Engineer: A loop proline, flanked by a tyrosine and a glutamate, marks this site on a bacterial PqqA binding protein.

The target is: MAALTTQTIVRLTPTYRLQWEPVQNAYVLLYPEGMVTLNATAGEILTRCDGMHRVAEIIADLQRLYPETDAATHLSADVLEFMEIARNEGWLRTV

The starting minibinder is: DTAFERVLRRLVLSIEVVEIDGRPYVVFTFRNILDDGAGDEEPFASEYPLDSFLRFIAGMSDAELAEALESIYEESHARYRARLAAQ

Modelled complex:
């Protein structure tokens, strides 16, 4: 399985749904067996994994959300690392 | 004839609500039919807590639901094949 790159297009696997849960003030990832509560950064990444955008485009959009910090220096690596973890969990697939 | 092409046809045998250990589950049972006749694969199944499954599908369009069910089939079939390969 090839590593994800900034040129890769990803989407949520269809057995997972991202949903905002107002009571929890958090994104949750629903699947047939249950759900997982996500931190805000994970939620913002996954809501952009729509099968229509390259990872580079997702990173660029996220930089608007987190403009302060040296995070711009590490954001690409952090997003790619998260996406690899999510793919290994079965949450994402490549297009 | 040595060049038989096997044709795999997917069938949904049942979608049932059953009680497992006092809790309701939805159970999908599938079978693939092979082109060479009665040499069908065994039925294979996936089961999910009913409340979790209903929450998962709530508000889906017909197209979303069809895609989710296809993924459920694919995951169920992959587990079945993995079980066979481990024998």

How do they meet?

Analyst: Every structure and outcome here is computed by prediction, with nothing measured in a lab. That proline, the target's Pro32, touches binder Tyr48, Phe53 and Phe56. Phe56, in helix 2, also lies against the target's Thr15, Tyr16, Arg17, Leu30 and Tyr31, while helix 3 runs past target Pro14.

Engineer: What does Glu67→Phe do in helix 3?

Analyst: Predicted binding is much weaker, with no reliable pose. Glu67 forms a salt bridge with target Arg11 and rests on Pro14. A neutral ring cannot supply that charge pairing, which probably matters.

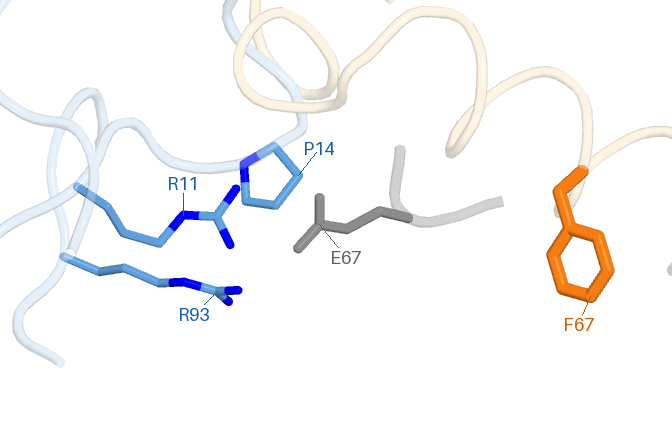
Glu67→Phe overlaid on the earlier pose near target Arg11 and Pro14, with the old side chain gray, the new orange and target residues blue. The close-ups each come from a single predicted structure, whose polar contacts are dashed; some don't hold up in repeat predictions, and the text doesn't count them.

Engineer: And Pro49→Asn, Arg55→Leu, Met60→Lys and Glu67→Lys together?

Analyst: Predicted affinity falls steeply, and the binder's placement is uncertain. Originally Pro49 grazes the target's Pro32 loop, Arg55 touches Leu30 and Met60 touches Arg17. The new lysines could be repelled by target Arg17 and Arg11, but no mutation is isolated.

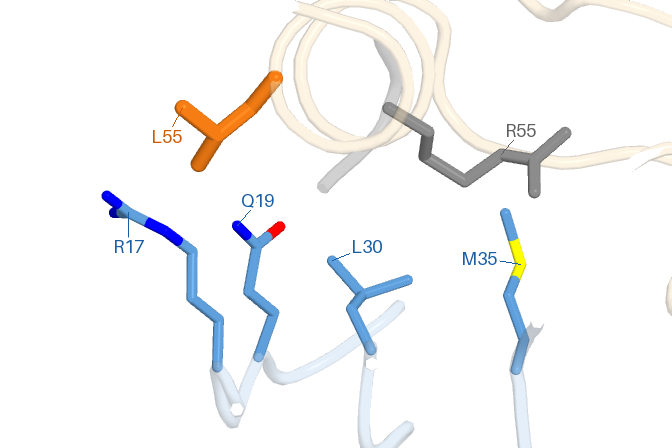
Arg55→Leu with target Arg17, Gln19, Leu30 and Met35.

Engineer: What about Pro49→Tyr, in strand 3?

Analyst: Computed binding goes up, making this the working design. Like the proline, tyrosine only brushes target Pro32 and Glu33. Binder Ile72 gains packing against target Thr15, so the benefit may be indirect.

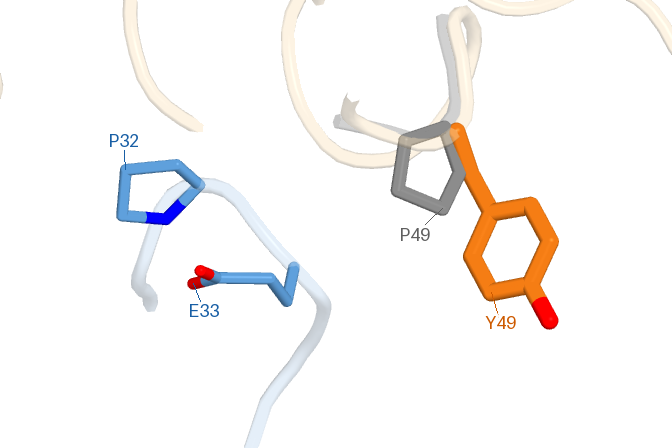
Pro49→Tyr beside target Pro32 and Glu33.

Engineer: How does Glu64→Arg fare in helix 3?

Analyst: Predicted binding is stronger, and the mutation is kept. The glutamate has no lasting target contact, whereas arginine packs against Pro14 and hydrogen-bonds to the backbone of Pro14 and Tyr16. Its long reach and hydrogen-bond donors likely suit those carbonyls. Binder Ser71 also gains a hydrogen bond to target Arg93.

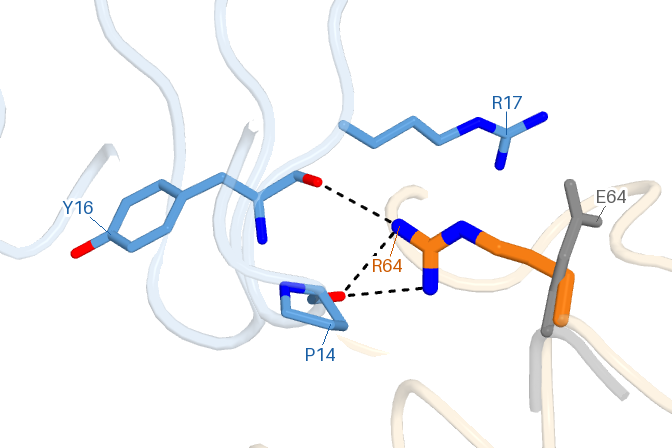
Glu64→Arg with target Pro14, Tyr16 and Arg17.

Engineer: What happens with Ser52→Ala, in helix 2?

Analyst: The predicted effect is strongly negative, leaving no dependable pose. Ser52 sits against target Glu33. Alanine removes its hydroxyl, but that packing contact hardly explains so large a loss.

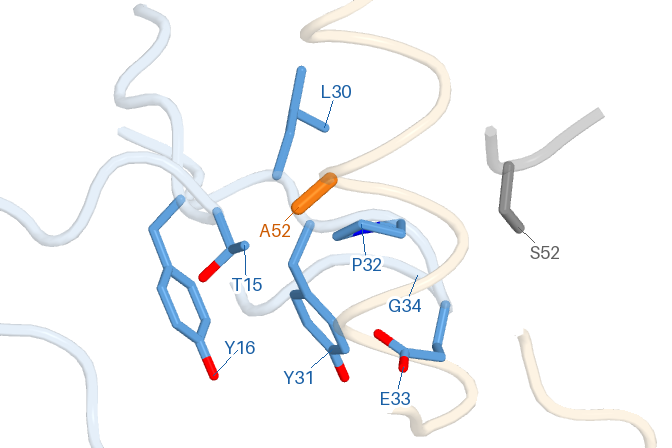
Ser52→Ala overlaid on the earlier pose near target Pro32, Glu33 and Gly34.

Engineer: And Ile72→Met, in helix 3?

Analyst: Predicted affinity holds about level, so Ile72 stays. Either hydrophobic side chain covers target Thr15 and Pro32. Binder Arg79 gains a salt bridge to target Glu33, while Ser71 loses its bond to Arg93.

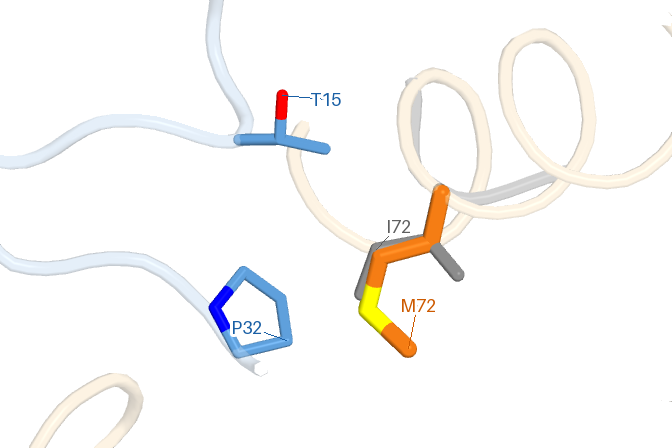
Ile72→Met against target Thr15 and Pro32.

Engineer: Does Val7→Ala, in helix 1, matter?

Analyst: Computed binding barely moves, and it is not adopted. Neither side chain keeps contact with the target.

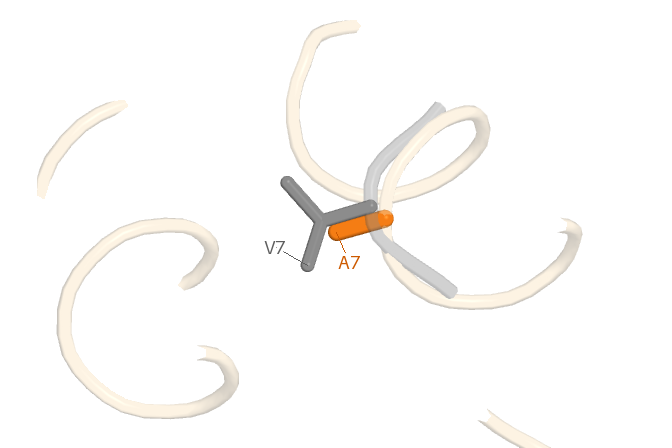
Val7→Ala, with no target residue close enough to draw.

Engineer: What does Phe56→Tyr do?

Analyst: It is predicted to impair binding severely. Tyrosine adds hydrogen bonds to the backbone of target Pro14 and Thr15 but gives up the packing against Tyr16. Binder Arg64 also stops packing on Pro14, and Ser71 releases target Arg93. Accommodating the hydroxyl seems to disturb a close fit.

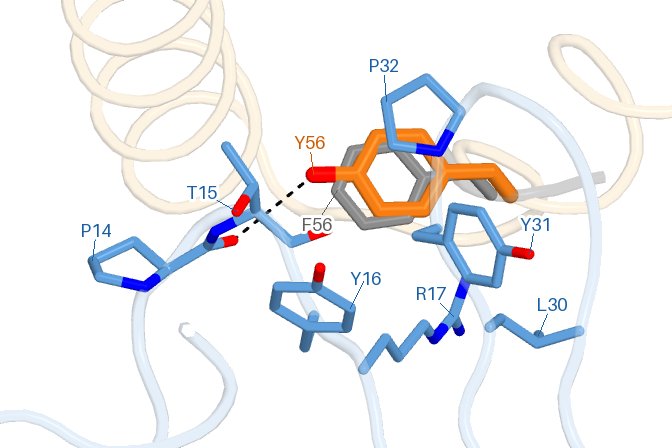
Phe56→Tyr among target Pro14, Thr15, Tyr16, Leu30 and Pro32.

Engineer: Suppose we combine Ser52→Tyr, Phe56→Met, Arg64→Val and Glu67→Asp?

Analyst: Computed binding goes far down, and no trustworthy pose emerges. Tyrosine may crowd target Glu33, methionine replaces the central ring, valine cannot make Arg64's side-chain hydrogen bonds, and aspartate has less reach toward target Arg11. Any could contribute.

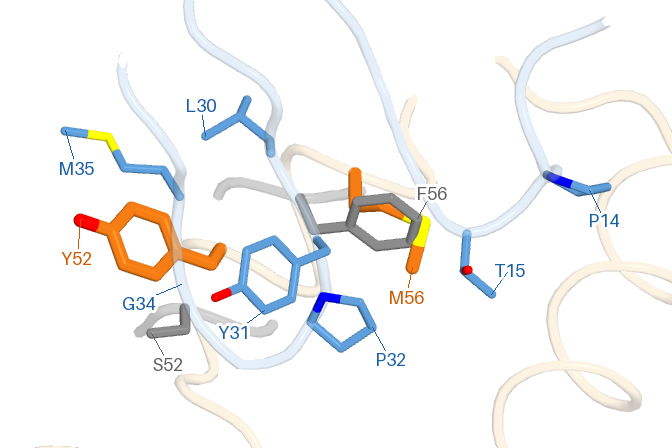
Phe56→Met and Ser52→Tyr near target Thr15, Leu30, Pro32 and Gly34.

Engineer: How about Asp36→Pro, Tyr49→Pro, Ser52→Ala and Tyr80→His?

Analyst: Predicted affinity rises, and all four enter the working design. The restored Pro49 now packs against target Glu33, as does Ala52. Binder positions 36, in a loop, and 80, in helix 3, make no persistent target contact before or after. Phe53 loses its backbone hydrogen bond to target Pro32, and Ser71 its bond to Arg93. The contacts don't explain the gain, and no single mutation earns the credit. Since Ser52→Ala fares badly alone, its effect apparently depends on context.

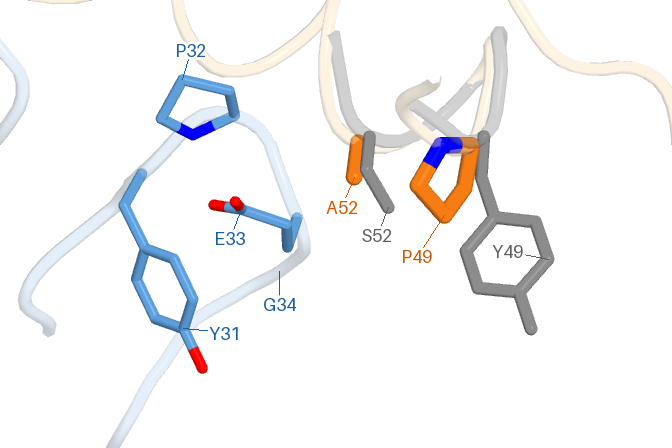
Ser52→Ala and Tyr49→Pro beside target Pro32 and Glu33.

Engineer: What comes of Glu75→Arg, in helix 3?

Analyst: The predicted effect is roughly neutral, so Glu75 remains. Its hydrogen bond and packing with target Thr15 give way to a salt bridge with Glu33. Binder Arg79 also pairs with Glu33, and Ser71 bonds to Thr15's backbone. The exchanges may cancel out.

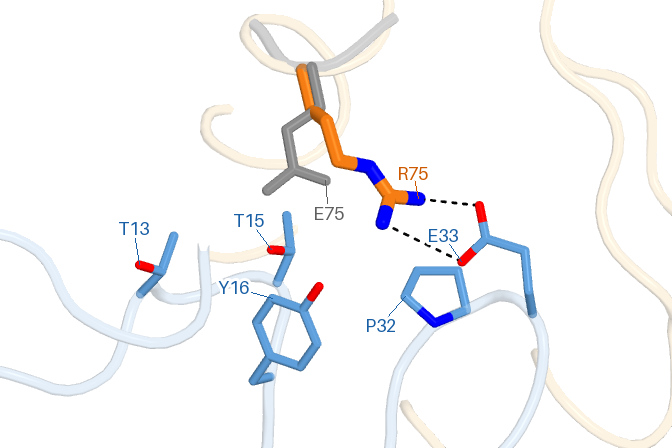
Glu75→Arg near target Thr15, Pro32 and Glu33.

Engineer: And Pro49→Ala, Ala68→Asp, Ser71→Arg and Ile72→Val?

Analyst: Predicted binding is far weaker, without a credible pose. Pro49 touches target Glu33, while the other three line the Pro14–Thr15 loop. Larger, charged residues at 68 and 71 may fit poorly there, though this mutant cannot separate the causes.

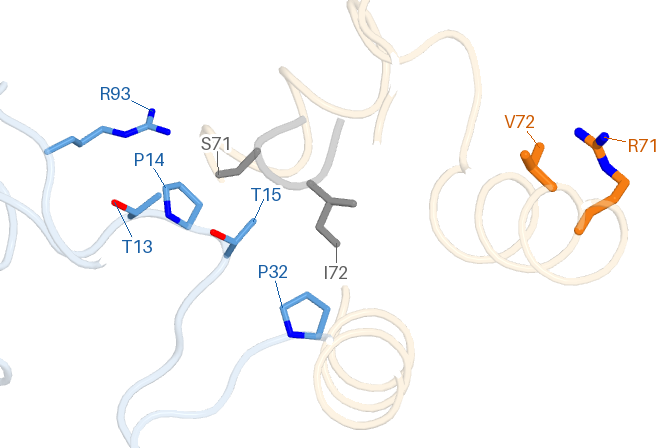
Ser71→Arg and Ile72→Val overlaid on the earlier pose near target Pro14, Thr15 and Pro32.

Engineer: What about Ser71→Asp by itself?

Analyst: Predicted affinity drops sharply. Serine touches target Pro14 and Thr15, but aspartate keeps only Pro14. Binder Phe53 loses its packing on target Pro32, and Phe56 on Tyr16. Arg64 loses its hydrogen bond to Pro14 and nears the like-charged target Arg17. A charge here may unseat the binder, despite a new Arg79 salt bridge to target Glu33.

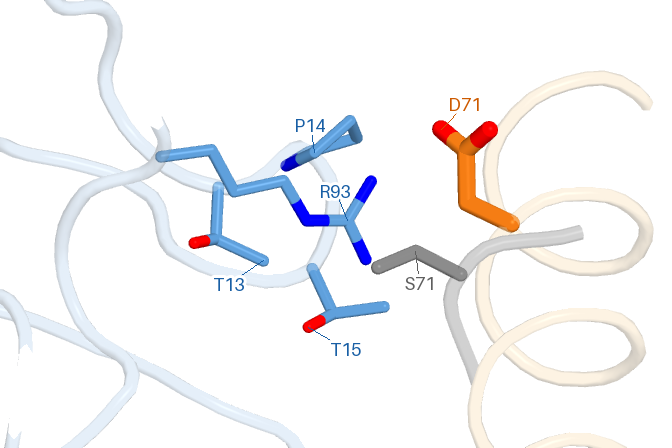
Ser71→Asp near target Pro14, Thr15 and Arg93.

Engineer: And Ile72→Val alone?

Analyst: Computed binding is essentially unchanged, and isoleucine is retained. The shorter valine still touches target Thr15 but misses Pro32, suggesting that contact is dispensable here.

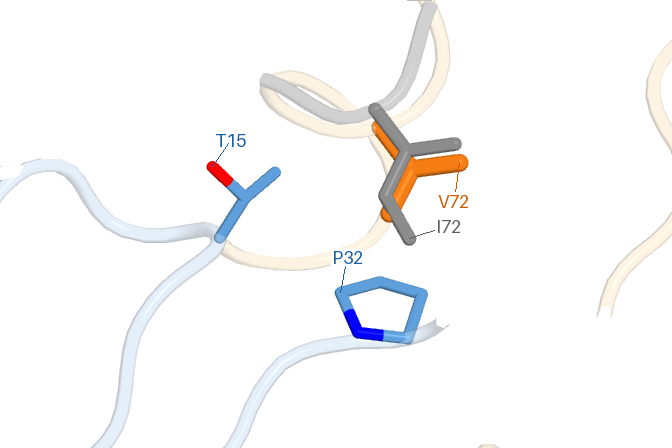
Ile72→Val with target Thr15 and Pro32.

Engineer: How do Tyr48→Ile, Phe53→Met, Phe56→Asn and Ile72→Tyr fare?

Analyst: Together they are predicted to impair binding greatly, and the pose becomes unreliable. All four original side chains pack around target Pro32. Aromatic rings suit proline's nonpolar face, so removing them plausibly hurts, but the individual shares are unknown.

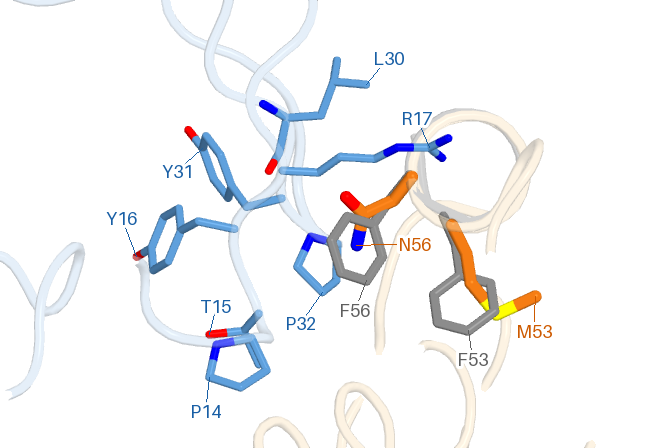
Phe56→Asn and Phe53→Met overlaid on the earlier pose near target Tyr16, Leu30 and Pro32.

Engineer: What follows from Phe53→Met, Phe56→Tyr, Glu67→Asn and Glu74→Lys?

Analyst: Computed binding goes down heavily. Met53 still touches target Pro32, but Tyr56 again misses Tyr16. Replacing Glu67 and Glu74, both in helix 3, removes salt bridges to target Arg11 and Arg93 respectively. Binder Arg64 leaves Pro14, and Ala58 loses its backbone hydrogen bond to target Arg17. Phe56→Tyr is harmful alone in an earlier design, so the glutamates' share is uncertain.

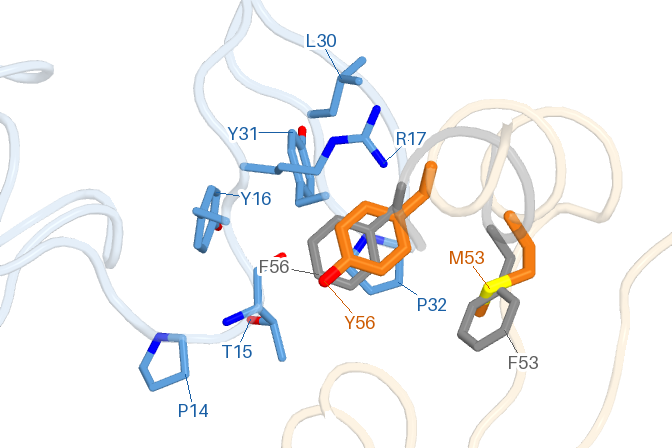
Phe56→Tyr and Phe53→Met among target Thr15, Tyr16, Arg17 and Pro32.

Engineer: What does Arg55→Gln do in helix 2?

Analyst: Predicted affinity stays about the same, and Arg55 remains. Both side chains lie against target Leu30, so the contact probably needs their methylene groups more than a charge.

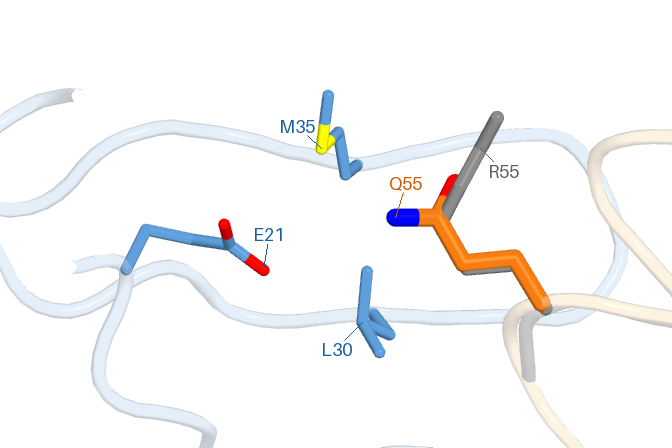
Arg55→Gln near target Glu21, Leu30 and Met35.

Engineer: And Ala68→Asp on its own?

Analyst: The predicted effect is large and negative. Alanine skims target Pro14 and Thr15, aspartate only Pro14. Binder Phe56 loses its packing with target Tyr16 and Arg17, and Ala58 its bond to Arg17, which the like-charged Arg64 now approaches. A carboxylate here seems to shift the interface, so even a lightly touching position can be sensitive.

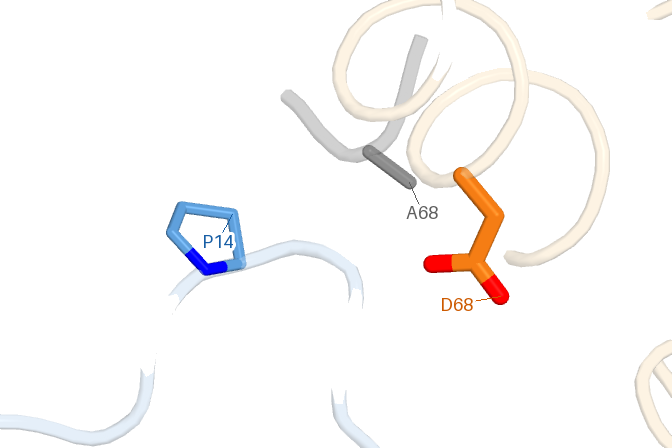
Ala68→Asp beside target Pro14.

Engineer: Which design comes out best overall?

Analyst: The working design carrying Asp36→Pro, Ser52→Ala, Glu64→Arg and Tyr80→His, with position 49 back to proline. Its predicted binding is far stronger than the starting design's, and its modelled interface is confident.

Its sequence is: DTAFERVLRRLVLSIEVVEIDGRPYVVFTFRNILDPGAGDEEPFASEYPLDAFLRFIAGMSDARLAEALESIYEESHARHRARLAAQ

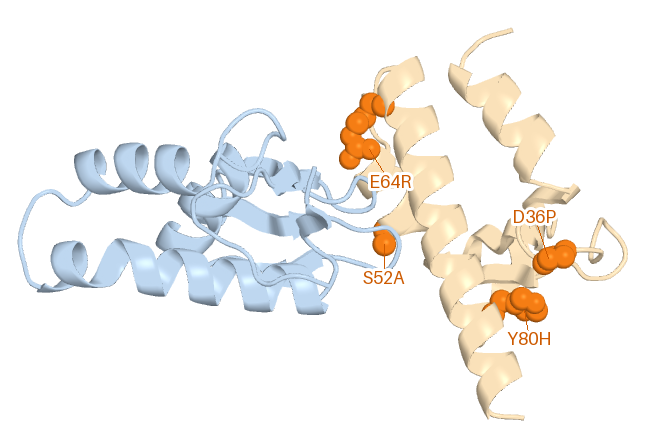
The final complex, with the target pale blue, the binder pale orange and side chains that differ from the start as orange spheres.

Engineer: So what does this target want from a binder?

Analyst: The predictions favor phenylalanine at binder position 56, between the target's Thr15 and Pro32 loops, with Tyr48 and Phe53 alongside Pro32. They favor arginine at 64 for the backbone of target Pro14 and Tyr16, and glutamate at 67 for Arg11. Glu74 pairs with target Arg93 but is never changed alone, and the backbones of binder residues 56 and 58 hydrogen-bond to target Arg17.

Small, uncharged residues appear to suit binder positions 68 and 71. Position 52 is small in every favored design, though the choice of serine or alanine depends on context. There is more freedom at 72, which accepts isoleucine, methionine or valine, and at 55 and 75.

The predictions argue against tyrosine at 56, aspartate at 68 or 71, and losing the negative charge at 67. Extra polar contacts are not enough: the binder's Arg79 salt bridge to target Glu33 appears only in mutants whose predicted binding is unchanged or much weaker.